Side-chain substitutions in a minibinder against an IclR family regulator

A tyrosine on a loop, beside a helix bearing lysine and arginine, marks this site on an IclR family transcriptional regulator from Pseudomonadota. All structures and binding outcomes here are computed predictions, not laboratory measurements.

Target sequence: MAQRRVEAVERALTLLEAFNEDHRELSLTELSQATGFYKSTILRLMASLEVFGFVVRDERGIYRIGPACARLSPLAGEGVRLEGLVRPVLEAVRDASGETASFYIRDGDERVCLYRENGRHEVRHHLEQGARLSLDRGAAGRILRGASKAGEIQVSMGEREPSVAAAAIGIFRPGGELLGALALSGPRERFTESLERHRQTLIEKAAELEARLPHGPVTF

Starting minibinder, 85 residues: SADLEEIEEDARETFRDPKFRRFARQNPGLLGPLLGYERGELSLLEAVRAFRRAARRGEVIFDDPDFDFFNFKDFAEDFVEFMSQ

Predicted structure:
Amino acid sequence: MAQRRVEAVERALTLLEAFNEDHRELSLTELSQATGFYKSTILRLMASLEVFGFVVRDERGIYRIGPACARLSPLAGEGVRLEGLVRPVLEAVRDASGETASFYIRDGDERVCLYRENGRHEVRHHLEQGARLSLDRGAAGRILRGASKAGEIQVSMGEREPSVAAAAIGIFRPGGELLGALALSGPRERFTESLERHRQTLIEKAAELEARLPHGPVTF
Amino acid sequence: SADLEEIEEDARETFRDPKFRRFARQNPGLLGPLLGYERGELSLLEAVRAFRRAARRGEVIFDDPDFDFFNFKDFAEDFVEFMSQ
């Protein structure tokens, strides 16, 4: 059952939403044009937003987003940290497969192993968290270059290290932007024996991760 | 001040808006003050005070889906408050 909403609060938030990359500074007239609110109403609502520091007004009467938004922004991102969303999925994929699970992001022409859970076998693919590798080779590299749609698995058999196989899947934000790549890797012969199981695990766990991603920004 | 001039012009634009004028013709508590303003018998502030008075007394009883009376009611309150400082 929906709670009754407070119109004055929604109007004040609507005024904040009038600001964006293309409209960082707005006059009273521009706010009225953007919202359809009367200027006297805008002045009243903005006075409250100014008291709490959500907007500031200069001597020319121009409004900008205020410092309260800067203070709050990292709290929203820290409340939904990427590691907190990804690491449980890496643990689940590692546990289901026995193999090393990794999450990669793209940084320029490189892929970065941002998070990793070591495989449970004594012989396993070792990769340092934070390691930077070329995008030119490998399953994760192909994902990060944009070669795959959601749900598609890329497989690598000895492309960088002859004895290592890997499988990877892209992780997409709700708007369709590629966030990174979720990967499994391990000794080539063992990995190949379970390849179909690994594909299924990656598909299932990628979908679970994507369902948890917020529509807003995440922080690392 | 610049704000004063802007909210006064905003009110004058509202009085010329065909949607508002149609709504006012349906509601005598709005029509009388609007015509009084147009005839020079009421100042802008006096007309808006009369609108606020009519809204507070429940004398605006006919609805119009094309005119947002709740937004207008807030305008009348806010305008008079601002101009009375």

From binder helix 1, D3 and E6 form salt bridges with target R57 and K39, while I7 and D10 also meet K39. From helix 5, D74 and D78 pair with target R11 and R44. Binder T14, N71, F72 and F75 surround the target tyrosine, Y38. Each design is built from and compared with the baseline, the best design so far.

1. The substitutions considered first are F70D and F82L: predicted binding improves. Binder F82 touches only target L43, whereas leucine also reaches S40 and R44. Binder D70 trades a glancing contact with target R11 for a potentially repulsive position near target E7. The leucine's fit is a plausible source of the gain, but neither change is tested alone. Both enter the baseline.

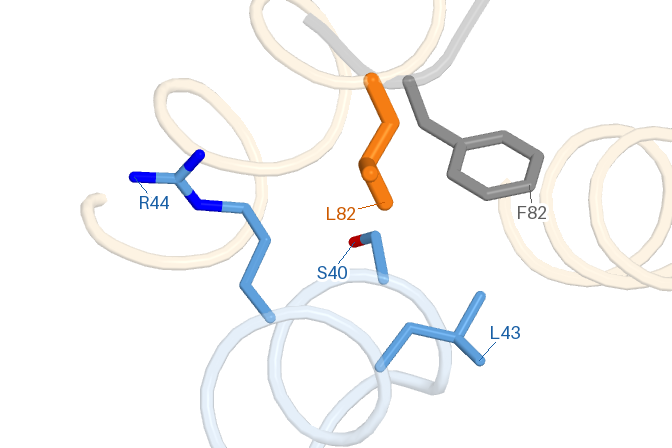
F82L beside target S40, L43 and R44, with the old side chain gray, the new one orange and target residues blue. These views use one predicted model apiece and draw its polar contacts as dashes; the text counts only contacts that most of the models share.

2. Computed against the baseline, I7D with D74E is strongly negative for binding. Binder I7 rests against target K39 and S40, and D74 pairs with target R11, but the variant cannot be placed reliably. A charge at the packed position 7 may be costly, since a carboxylate must shed water to fit there.

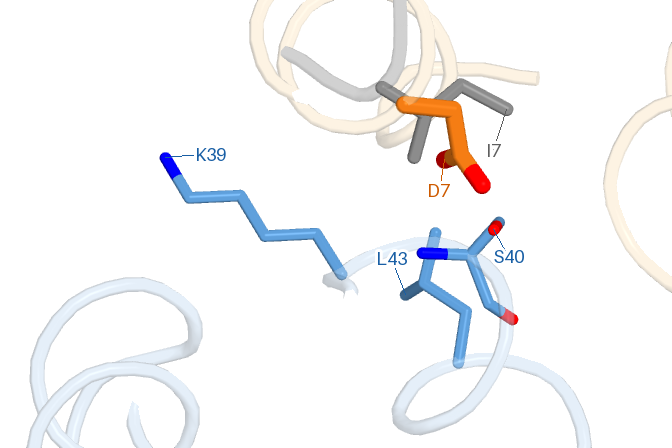
I7D laid onto the earlier design's pose, with target K39, S40 and L43.

3. What F72V and F75T do is sharply reduce predicted binding. In the baseline, binder F75 lies against target Y38 and F72 only grazes it. With both rings replaced by small branched side chains, no dependable binding mode emerges, perhaps because the tyrosine loses its aromatic partner.

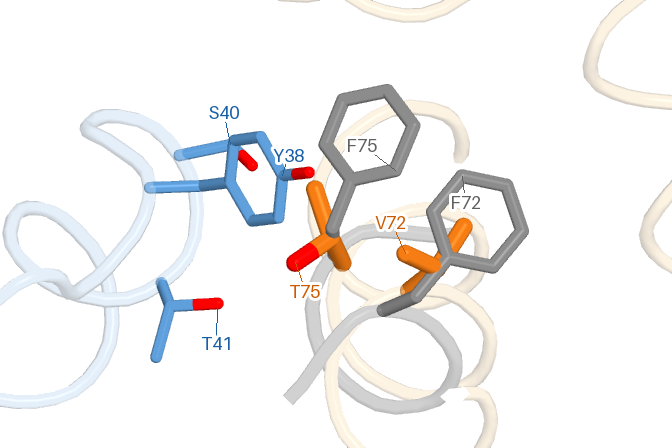
F75T and F72V with target Y38, S40 and T41.

4. For the E6M and I7Q variant, binding is expected to deteriorate greatly, and its placement is uncertain. Methionine cannot keep the salt bridge from binder E6 to target K39, and glutamine brings a polar amide where I7 meets target K39 and S40. Either change could be responsible.

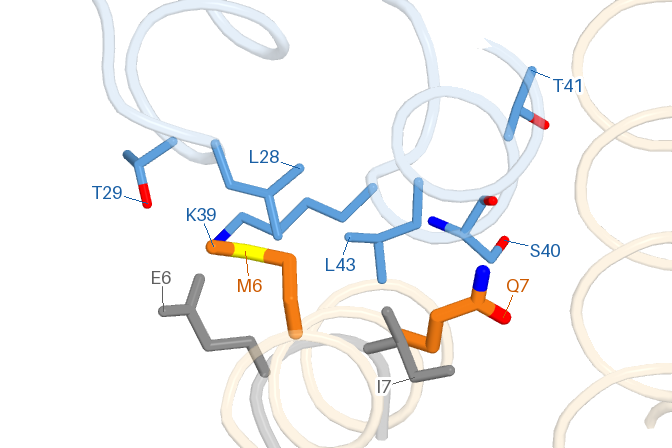
E6M and I7Q laid onto the earlier design's pose, with target L28, T29, K39, S40, T41 and L43.

5. Here the substitutions are D3F and T14F: modelled binding worsens greatly, leaving no trustworthy complex. Binder D3 touches target L43 and pairs with R57, while T14 adjoins target Y38. One phenylalanine removes the charge needed for that pairing, and the other may crowd the tyrosine.

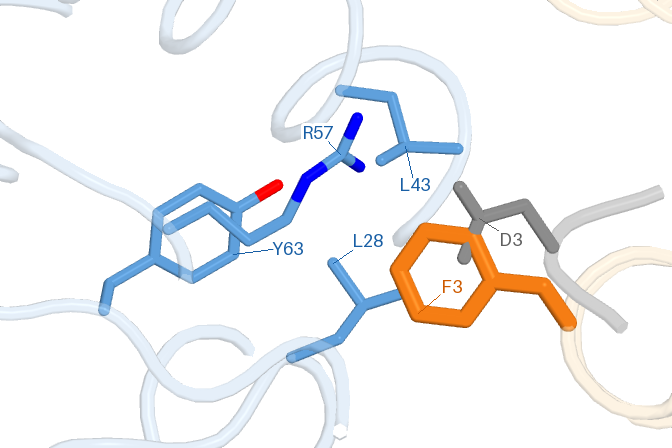
D3F with target L28, L43, R57 and Y63.

6. Set against the baseline, F75I with L82W gives a strongly negative binding prediction, with no settled orientation. Isoleucine removes the ring facing target Y38, and tryptophan may be too large for the space that binder L82 occupies beside target S40, L43 and R44. This pair cannot separate the two effects.

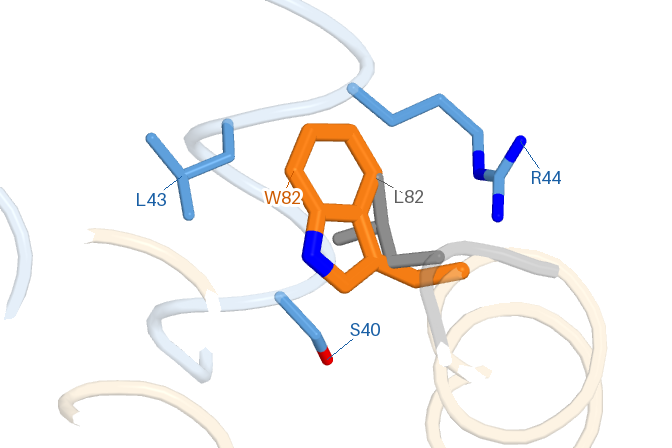
L82W with target S40, L43 and R44.

7. What F75I does alone is severely reduce predicted binding. The contact of binder F75 with target Y38 gives way to an unreliable complex, so the loss in design 6 does not require the tryptophan. Isoleucine is also hydrophobic, which suggests that the flat shape and reach of phenylalanine matter here.

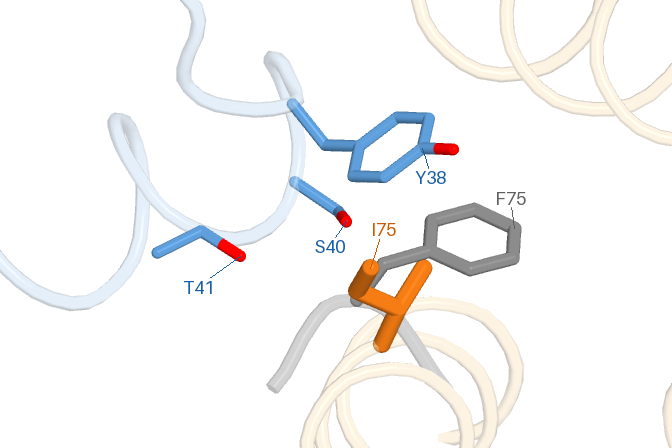
F75I with target Y38, S40 and T41.

8. For the T14V and F75Q variant, predicted binding deteriorates. Both new side chains still touch target Y38, and binder Q75 adds a backbone hydrogen bond with target S40. Binder D70 also loses its close approach to target E7. These apparent benefits do not account for the decline; an amide may simply cover the tyrosine less well than a ring.

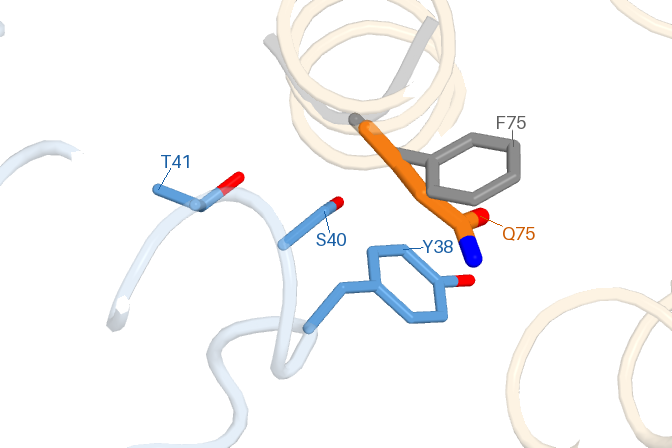
F75Q with target Y38, S40 and T41.

9. The pair examined here is I7V and D74E: computed binding improves. Valine keeps the contacts with target K39 and S40, and the longer acid at binder position 74 switches its salt bridge from target R11 to R44. The gain comes although binder L82 loses its contacts. Design 2 also contains D74E, so its decline points to aspartate at binder position 7. I7V and D74E both join the baseline.

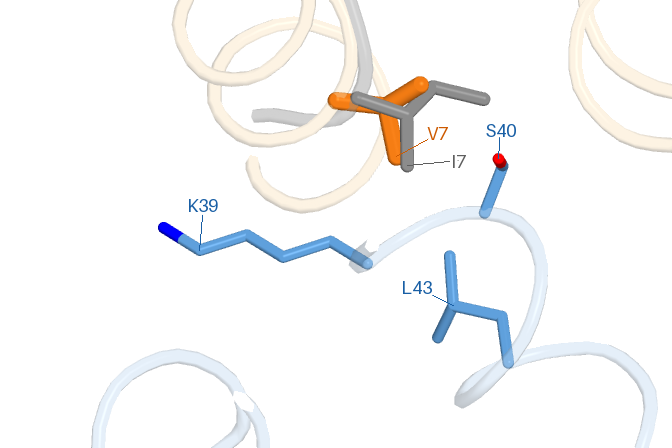
I7V with target K39, S40 and L43.

10. Computed against this baseline, D78L is negative for binding. Leucine still sits against target S40, T41 and R44, but gives up the hydrogen bond to T41 and the salt bridge with R44. Binder N71 also loses a hydrogen bond to the backbone of target G36. Nonpolar contact alone seems a poor match for this polar patch.

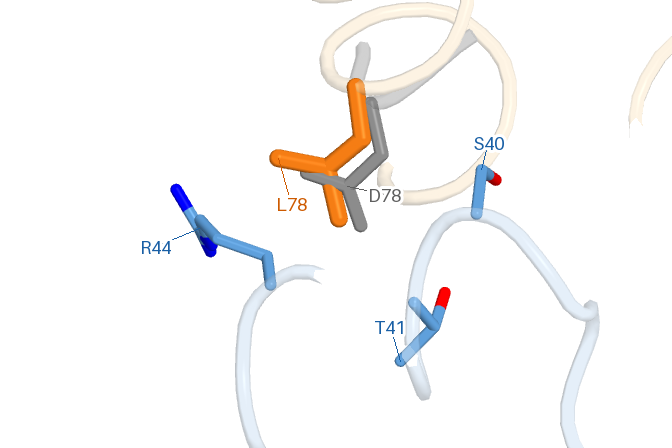
D78L with target S40, T41 and R44.

11. The effect of E74D with F75L is to reduce modelled binding. Binder residue 74 returns from target R44 to R11, close to the like charge of target E7. Binder L75 still touches target Y38, but without an aromatic face. Repulsion and poorer packing may both contribute.

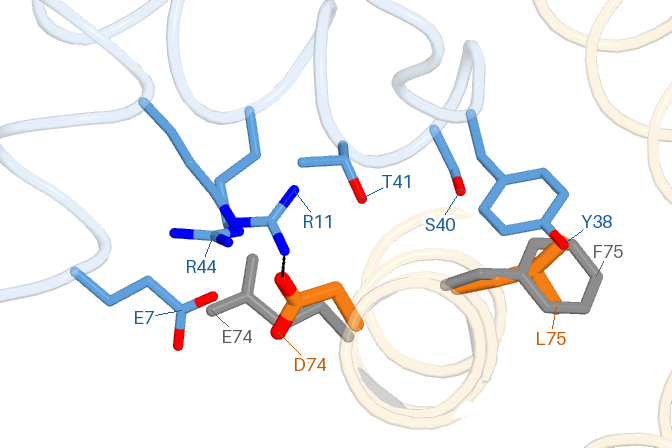
E74D and F75L with target E7, R11, Y38, S40, T41 and R44.

12. For the D10I and E74W variant, binding is predicted to fall steeply, and no credible arrangement is found. Isoleucine cannot reproduce the hydrogen bond from binder D10 to the backbone of target K39, and tryptophan puts a bulky ring in place of the acid paired with target R44. Their separate costs are unknown.

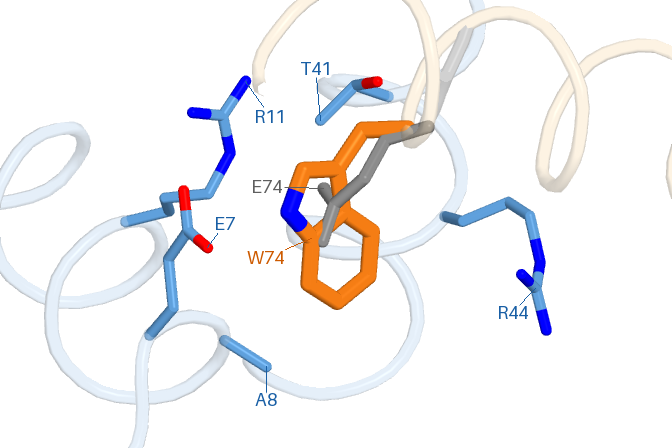
E74W with target E7, A8, R11, T41 and R44.

13. This design concerns E74Q and D78L: predicted binding worsens. Both binder positions lose their salt bridges with target R44, and L78 again lacks the hydrogen bond to target T41. Binder Q74 now hydrogen bonds to target R11 and binder E81 pairs with R44, but these contacts apparently do not compensate.

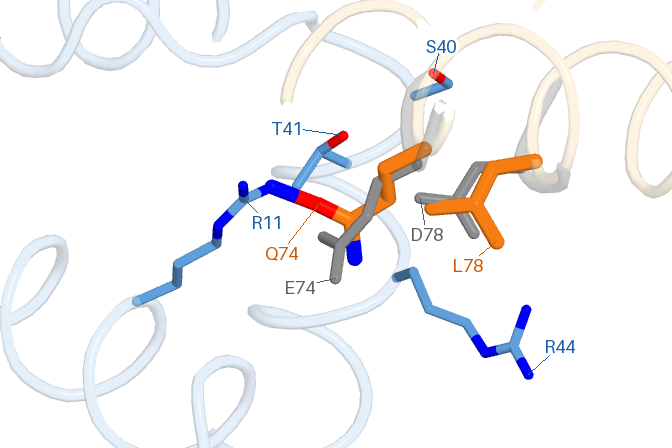
D78L and E74Q with target R11, S40, T41 and R44.

14. Compared with the baseline, F62D is positive for computed binding. This binder loop residue makes no lasting contact with the target as either phenylalanine or aspartate, so the contacts do not explain the gain. An effect on loop shape or overall charge is possible. F62D is carried forward.

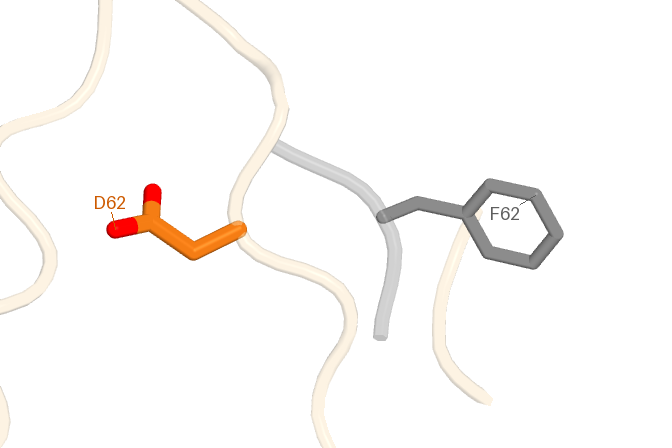
F62D, with the old binder laid onto the new pose and no target residue near enough to draw.

15. What F67Y and F75Y do is greatly reduce predicted binding. Binder loop residue 67 goes from brushing target Y38 to hydrogen bonding with it, and Y75 stays against that ring. Binder E74 gains a salt bridge with target R11, while N71 loses its bond to the target G36 backbone. The contacts hardly explain so large a loss, though the added hydroxyls may be difficult to accommodate.

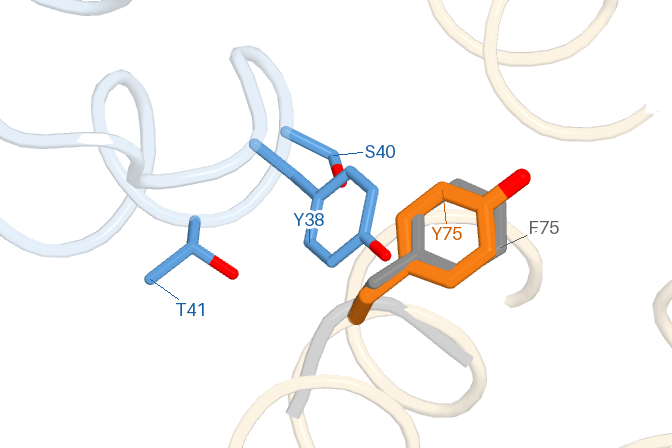
F75Y with target Y38, S40 and T41.

16. For the D3M and T14W variant, expected binding deteriorates sharply, and the binder has no well-defined position. As in design 5, the salt bridge to target R57 becomes impossible and a large ring replaces the threonine beside target Y38. Lost charge pairing and crowding remain equally plausible causes.

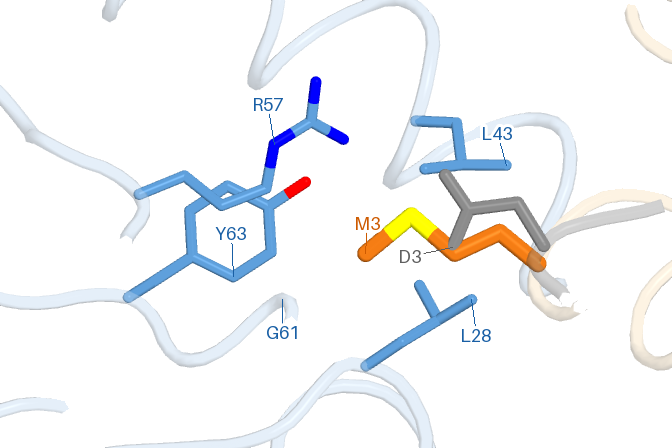
D3M with target L28, L43, R57, G61 and Y63.

17. The substitutions in question are E74A and D78H: modelled binding improves. Both acids give up their salt bridges with target R44. Binder A74 instead rests against target R11, while H78 keeps contact with target S40, T41 and R44 and hydrogen bonds to R44. Elsewhere, binder V7 reaches target L43, F79 meets target S40, and D70 gains a backbone hydrogen bond with target R11. Histidine may supply the polar bonding that leucine lacks, and alanine may allow a closer fit, but neither is isolated. Both are retained.

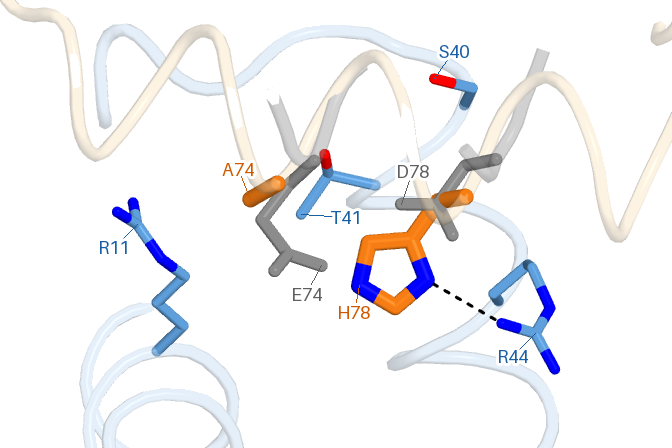
D78H and E74A with target R11, S40, T41 and R44.

18. Computed against the baseline, T14V with F75L is strongly negative for binding. Both binder positions remain in contact with target Y38, but binder F79 separates from target S40. Losing the ring, the threonine hydroxyl or both may change how the helices sit around the tyrosine.

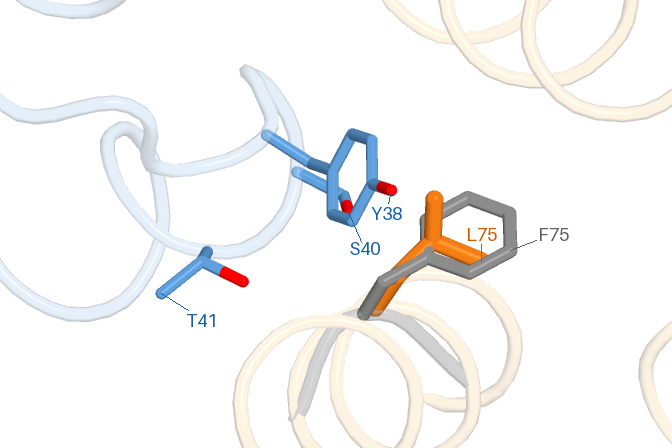
F75L with target Y38, S40 and T41.

The best overall is design 17, which differs from the start by I7V, F62D, F70D, D74A, D78H and F82L. Its predicted binding is far better than that of the start, and its interface is modelled with confidence.

Final sequence: SADLEEVEEDARETFRDPKFRRFARQNPGLLGPLLGYERGELSLLEAVRAFRRAARRGEVIDDDPDFDFDNFKAFAEHFVELMSQ

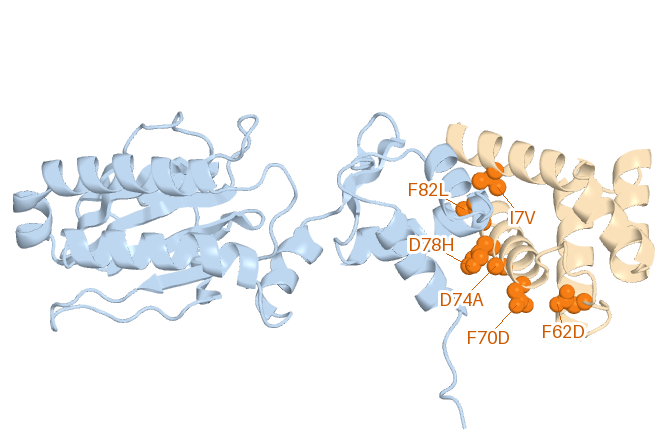
The whole final complex, with the target pale blue, the binder pale orange and side chains that differ from the start as orange spheres.

The predictions favor a binder that presents phenylalanine at position 75 to target Y38, with T14 and N71 alongside. Every design that replaces F75 fares worse, although only isoleucine is tested alone. On helix 1, they favor a compact nonpolar residue such as valine at position 7, among acids that engage the target: D3 with R57, E6 with the K39 side chain and D10 with its backbone. The evidence for these acids and for T14 comes only from paired substitutions.

On helix 5, the predictions favor a residue at 78 that both fits against target S40, T41 and R44 and forms a hydrogen bond there. Histidine, together with alanine at 74, does best, so salt bridges from these two positions are dispensable. Leucine at 82, introduced with aspartate at 70, is also favored, as is aspartate at 62, away from the interface. The changes to avoid are replacement of F75, leucine at 78 and aspartate at 7 and, less certainly, glutamine at 7, large rings at 14 or 74, and removal of the helix 1 acids that face the target.